The target was the protein piccolo.

Target sequence: MGEIKIALKKEIKTEGDQLVLEILQCRNITYKFKSPDHLPDLYVKLYVVNIATQKRIIKKKTRVCRHDREPSFNETFRFCMNPAGHSLQLFLVSNAGKFVKKTLIGEAYVWLDKVDLRKRVVSWHKLLASTAQIHS

Starting binder sequence: NNMSNKEMFFYLRSKIARKLTRLYEIAQEKGDEKGLRRLAAILKRLRGFYKKVKGYSKKNVAFLRQILKDLDEAEKEILQ

Predicted complex (target, then binder):
Amino acid sequence: MGEIKIALKKEIKTEGDQLVLEILQCRNITYKFKSPDHLPDLYVKLYVVNIATQKRIIKKKTRVCRHDREPSFNETFRFCMNPAGHSLQLFLVSNAGKFVKKTLIGEAYVWLDKVDLRKRVVSWHKLLASTAQIHS
Amino acid sequence: NNMSNKEMFFYLRSKIARKLTRLYEIAQEKGDEKGLRRLAAILKRLRGFYKKVKGYSKKNVAFLRQILKDLDEAEKEILQ
């Protein structure tokens, strides 16, 4: 369904570790919108998830990027947490307007134990069709 | 092995988490989109279970055993 670009690092502060997440941009969005010329309003919904329990311990959203099939969010989130044993769950969502059902475009998972958080790591992650297995 | 249901539950939970982490990394590095979707489907079932689970019954342990079995099957396909 396309790709999402993020940046990750850990900052060590006197009050404890801080996970820094930047939601940068999306590209190659292949979701079938209402028409080929439709320019969607898109945002990213994200969760920080404890891998062992699958509990969503943090929920955040980017602002909406309007009328853009390749949105650039460039939004920074900071979390006071130890990233060990956690993952990110990212959802690209189409916002059709107030009081209208939102459409899930795709999802990505990032396993924080597999990222070298000592430096700023920038990477593209594939957006998967979130319901393809369930619909079949 | 004479582990209690509670001990087995936490043992399986830990083993599942480690295997999910490893398999997702491998599938991602290979660009294995089918493998990634299969792992995501297993993850969704697991998350739904954890939201509803109460206690450490034999039935709840059996669910985690099935999840681990499903991960072992996904592993065979991802490692092909």

Every structure and every effect on binding described here was computed rather than measured.

Provided E25I and L46N were both present, the binder's predicted hold on the target loosened sharply. Glu25, in the binder's first helix, had formed a salt bridge with the target's Lys114, and Leu46, in the second helix, had packed against the target's Gln54. The mutant could not be placed on the target with confidence, so its contacts were unknown, and neither replacement could be blamed alone.

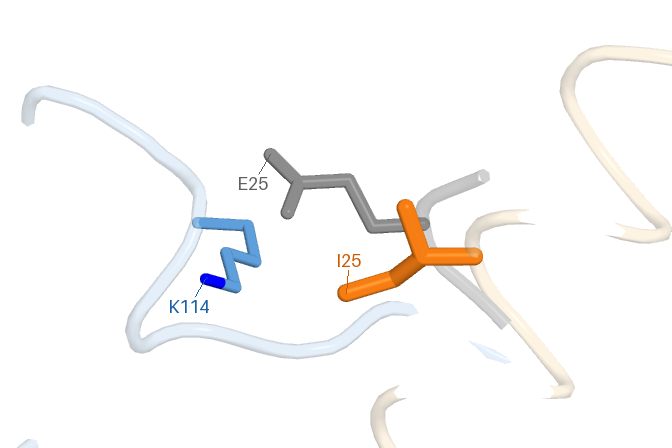
E25I near the target's Lys114, with the old side chain in gray, the new one in orange and target residues in blue. In every panel, a dashed line is a polar contact in that particular model; a bond that most other predictions lack is treated as absent in the text.

When G31D and L43M were introduced, the modelled complex was tighter. Gly31, in the loop between those helices, had made no lasting contact, whereas Asp31 formed a salt bridge with the target's Lys126. In the second helix, Met43 kept the contact of Leu43 with the target's Tyr109 but traded Gln54 for Trp111. Elsewhere, the binder's Thr21, Gln28 and Lys44 lost their respective contacts with Lys114, His125 and Glu107. The new charge pair, the flexible methionine against aromatic rings, or both may have outweighed those losses. This mutant became the parent sequence.

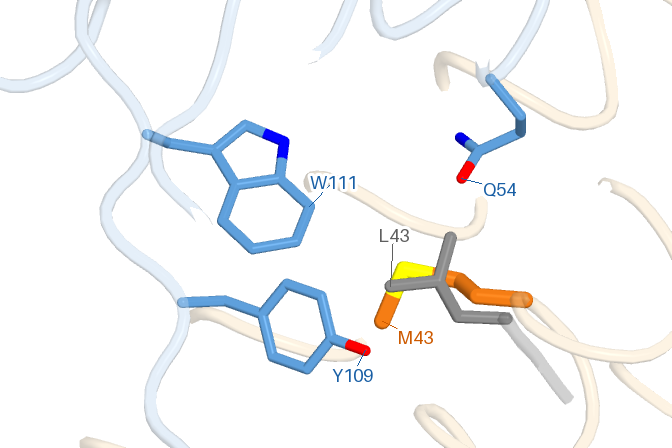
L43M with the target's Gln54, Tyr109 and Trp111.

The interaction made by the A41S mutant kept roughly the predicted strength of the parent's. Ala41, in the second helix, had only grazed the target's Thr131, and serine found no steady partner, suggesting that little depended on this position. The parent stayed.

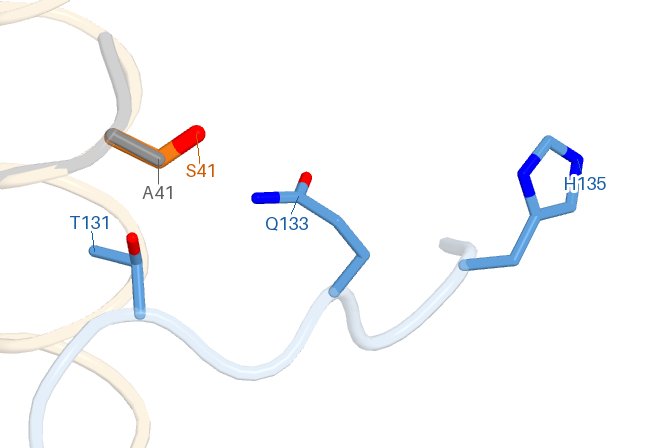
A41S near the target's Thr131, Gln133 and His135.

For Y50F, computed affinity showed no real departure from the parent. Tyr50, further along the second helix, had rested on the target's Thr53 and Gln54, and phenylalanine retained only Thr53. The hydroxyl seemed dispensable, but the replacement was not kept.

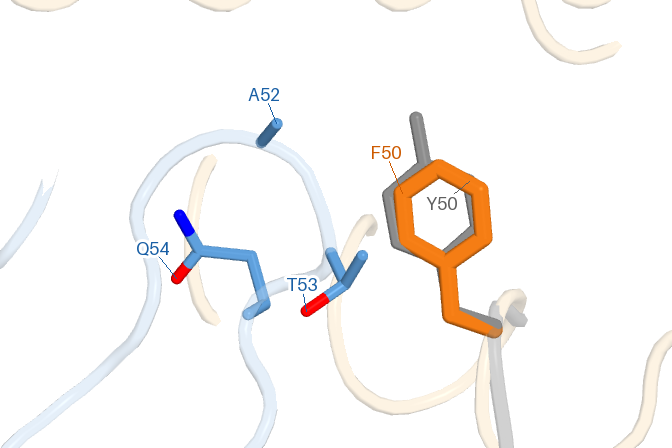
Y50F beside the target's Ala52, Thr53 and Gln54.

The complex with the binder bearing A17I was predicted to be looser than with the parent. In the first helix, isoleucine touched the same target loop residues as alanine had, Ile51 and Ala52, while the binder's Glu33 lost its packing on Leu128. The branched side chain may have shifted how the helix sat, and it was dropped.

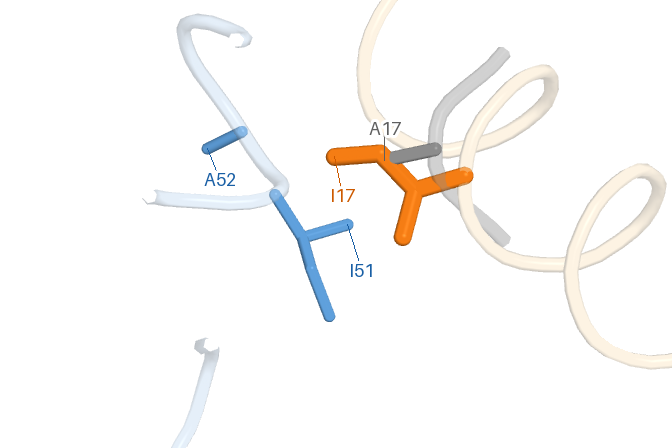
A17I against the target's Ile51 and Ala52.

With Y24F present, the binder's predicted grip tightened greatly. Both the old and new rings, projecting from the first helix, packed on the target's Tyr109 and Trp111, so the contacts alone did not explain the gain. Plausibly, the hydroxyl had been costly to bury against this aromatic strand surface. Phe24 joined the parent sequence.

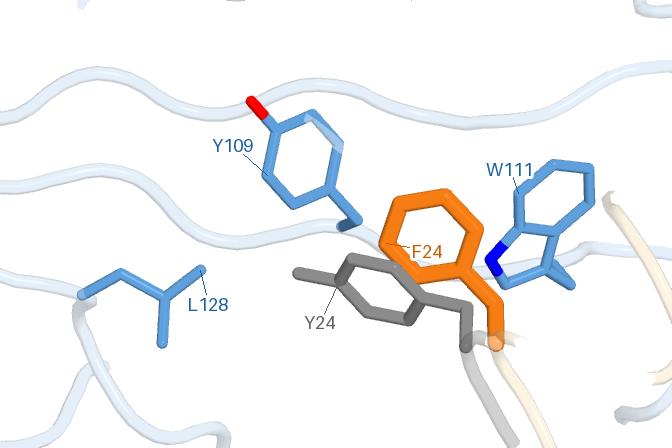
Y24F with the target's Tyr109, Trp111 and Leu128.

When Y50F was introduced into this new parent, the modelled complex was essentially no different. This time phenylalanine preserved the packing on both Thr53 and Gln54, and the binder's Arg37 gained a hydrogen bond to the backbone of the target's Ala129. Again the ring appeared sufficient, and Tyr50 stayed.

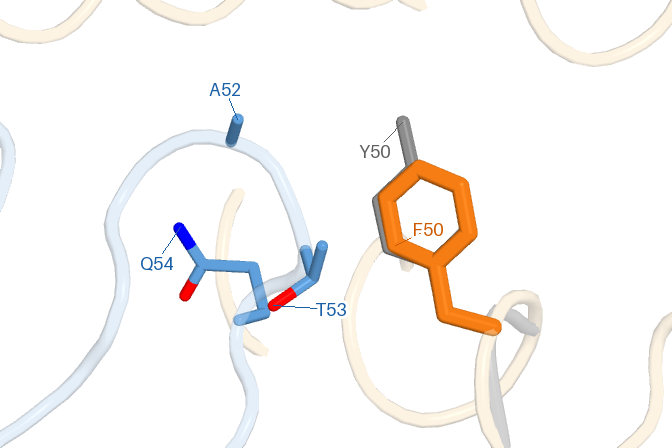
Y50F in the Phe24 binder, beside the target's Ala52, Thr53 and Gln54.

The interaction made by the E25R and A40E mutant lost much of its predicted strength. Arg25 still packed on the target's Lys114, but like charges replaced the salt bridge. In the second helix, Glu40 kept alanine's contact with Tyr109 and added a hydrogen bond to it, yet lay close to the target's acidic Glu107. The binder's Met43 also lost Trp111, although the Arg37 bond reappeared. Repulsion at either site could have been responsible, and both replacements were discarded.

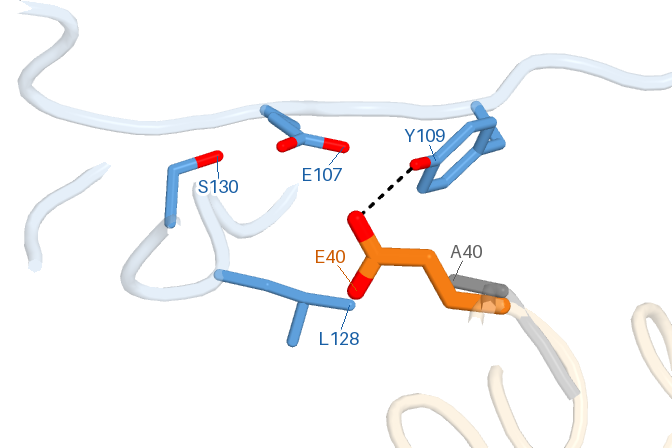
A40E among the target's Glu107, Tyr109, Leu128 and Ser130.

For R47Y, computed affinity declined from the parent's. Arg47, in the second helix, had packed on the target's Gln54 and Arg56 despite sharing the latter's charge. Tyrosine kept both contacts and removed that repulsion, so the contacts left the decline unexplained. Perhaps a long, flexible side chain fitted this polar surface better than a rigid ring. Arg47 remained.

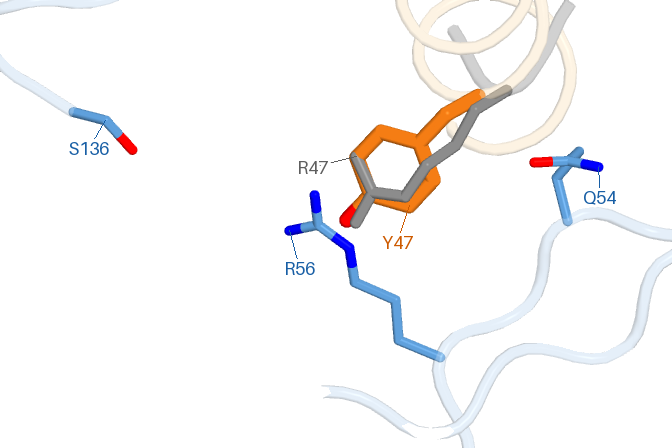
R47Y with the target's Gln54, Arg56 and Ser136.

The complex with the binder bearing R47G and Y50N was predicted to be far looser. Gly47 lost the target's Arg56 and scarcely reached Gln54, while Asn50 exchanged the ring's packing for a hydrogen bond to the backbone of Thr53. Lost packing probably mattered, and glycine may also have destabilized the helix, but the effects could not be separated. Neither was kept.

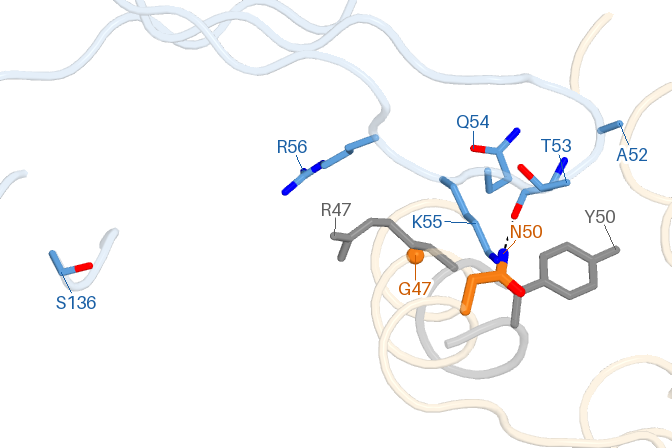
R47G and Y50N near the target's Ala52 through Arg56 and Ser136.

Provided Q28Y and Y50F came together, the binder's predicted hold loosened. Tyr28, in the first helix, kept the hydrogen bond that Gln28 by then made to the backbone of the target's Tyr109, and added packing on that residue. Phe50 lost Gln54, while the binder's Met43 regained it. Since Y50F alone had been neutral in this parent, suspicion fell on Tyr28, though its contacts showed no obvious fault. The parent stood.

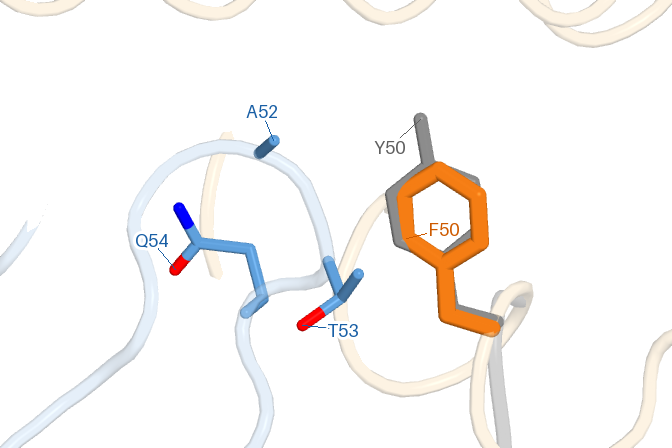
Y50F, from the mutant also carrying Q28Y, beside the target's Ala52, Thr53 and Gln54.

When A17F and F24W were introduced, the modelled complex was about as tight as before. Phe17 still met the target's Ile51 and Ala52, Trp24 still met Tyr109 and Trp111, and the binder's Arg47 gained a hydrogen bond to the Gln54 backbone. The larger rings were tolerated together, although a gain at one could have masked a loss at the other. They were not carried forward.

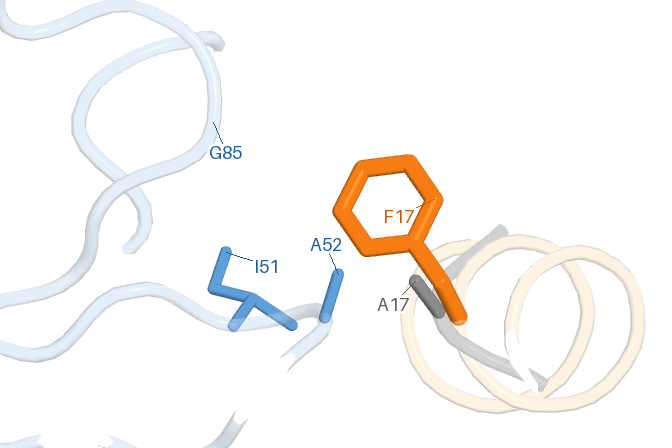
A17F with the target's Ile51, Ala52 and Gly85.

The interaction made by the A17M mutant lost a great deal of predicted strength. Methionine touched the target's Ile51 but no longer Ala52, suggesting a poor fit against the loop. Size alone was an incomplete explanation, since phenylalanine had been accommodated alongside Trp24. Ala17 was retained.

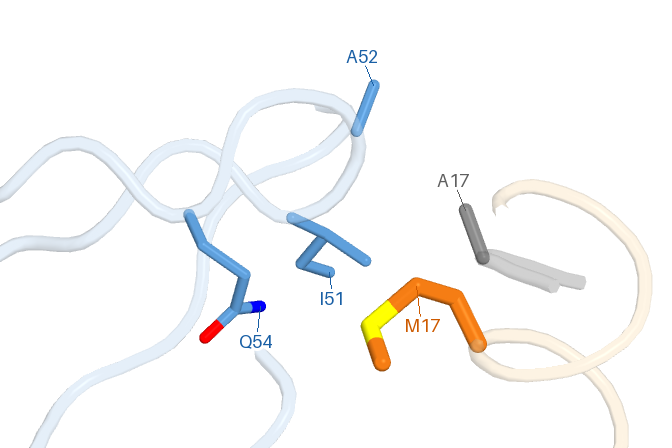
A17M near the target's Ile51, Ala52 and Gln54.

For A40V, computed affinity improved over the parent's. Valine packed on the target's Tyr109 as alanine had, presumably covering more of the ring without bringing a charge near Glu107. The Arg37 bond to Ala129 returned, but it had also appeared in mutants that brought no gain. Val40 entered the parent sequence.

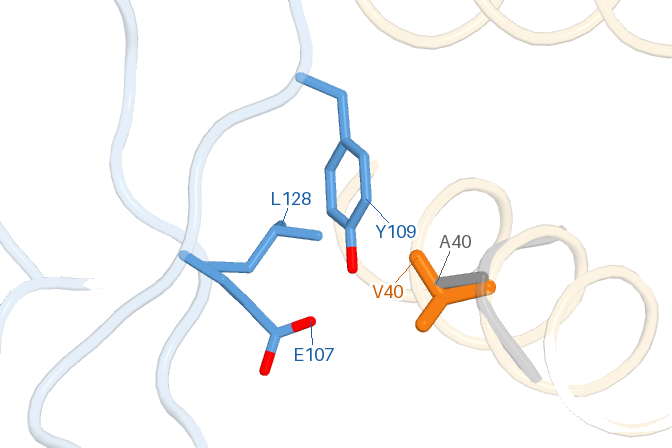
A40V with the target's Glu107, Tyr109 and Leu128.

The complex with the binder bearing R37Y was predicted to be much like the parent's. In the second helix, Tyr37 kept arginine's hydrogen bond to the Ala129 backbone and added packing on the target's Leu128 and Ala129, while the binder's Lys44 recovered its salt bridge with Glu107. These additions brought no evident benefit, and Arg37 stayed.

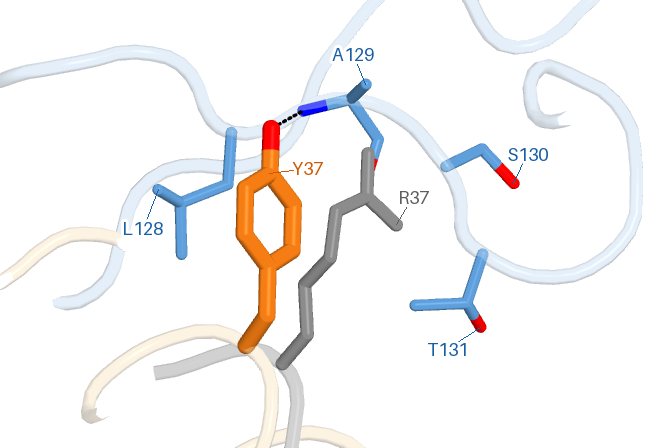
R37Y along the target's Leu128, Ala129, Ser130 and Thr131.

With E25P present, the binder's predicted hold tightened. Proline gave up the salt bridge to the target's Lys114 but still packed against that residue, and also reached Trp111. Proline usually strains a helix, yet here its compact, nonpolar ring may have suited the tryptophan. The salt bridge was apparently dispensable, so its loss alone was unlikely to explain the earlier Ile25 and Arg25 mutants. Pro25 was kept.

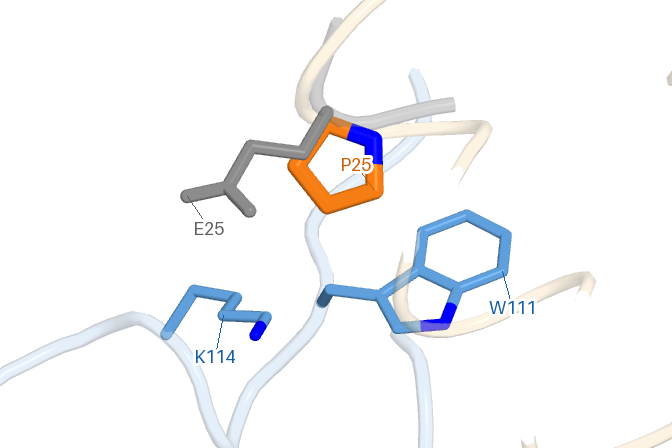
E25P against the target's Trp111 and Lys114.

This mutant was the best overall. Carrying Y24F, E25P, G31D, A40V and L43M, it had a confidently modelled interface and was predicted to bind far more tightly than the starting design.

Final binder sequence: NNMSNKEMFFYLRSKIARKLTRLFPIAQEKDDEKGLRRLVAIMKRLRGFYKKVKGYSKKNVAFLRQILKDLDEAEKEILQ

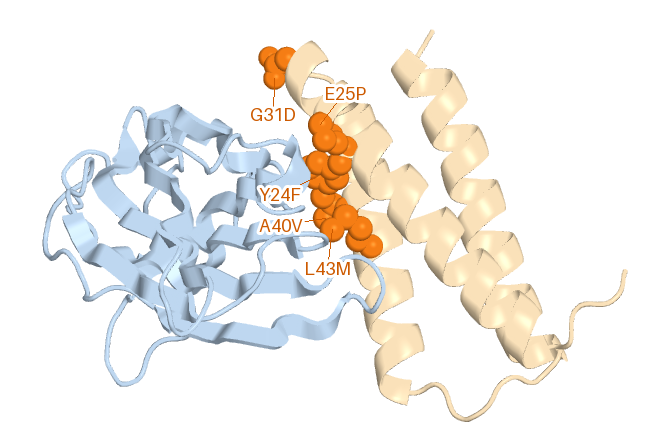
The final complex, with the target in pale blue, the binder in pale orange and side chains differing from the start as orange spheres.

Overall, the predictions favored nonpolar cover for the target's Tyr109 and Trp111: phenylalanine rather than tyrosine at binder position 24, proline at 25 and valine at 40. Methionine at 43 and aspartate at 31, the latter facing Lys126, were favored as a pair. Along the target's stretch from Ile51 to Arg56, they favored keeping alanine at 17, arginine at 47 and an aromatic ring at 50, with or without a hydroxyl. Positions 37 and 41 tolerated the replacements tried.

The predictions argued against isoleucine or methionine at 17, tyrosine at 47 and probably at 28, and shortening 47 and 50 together. They also disfavored pairing Ile25 with Asn46, or placing like charges opposite both Lys114 and Glu107.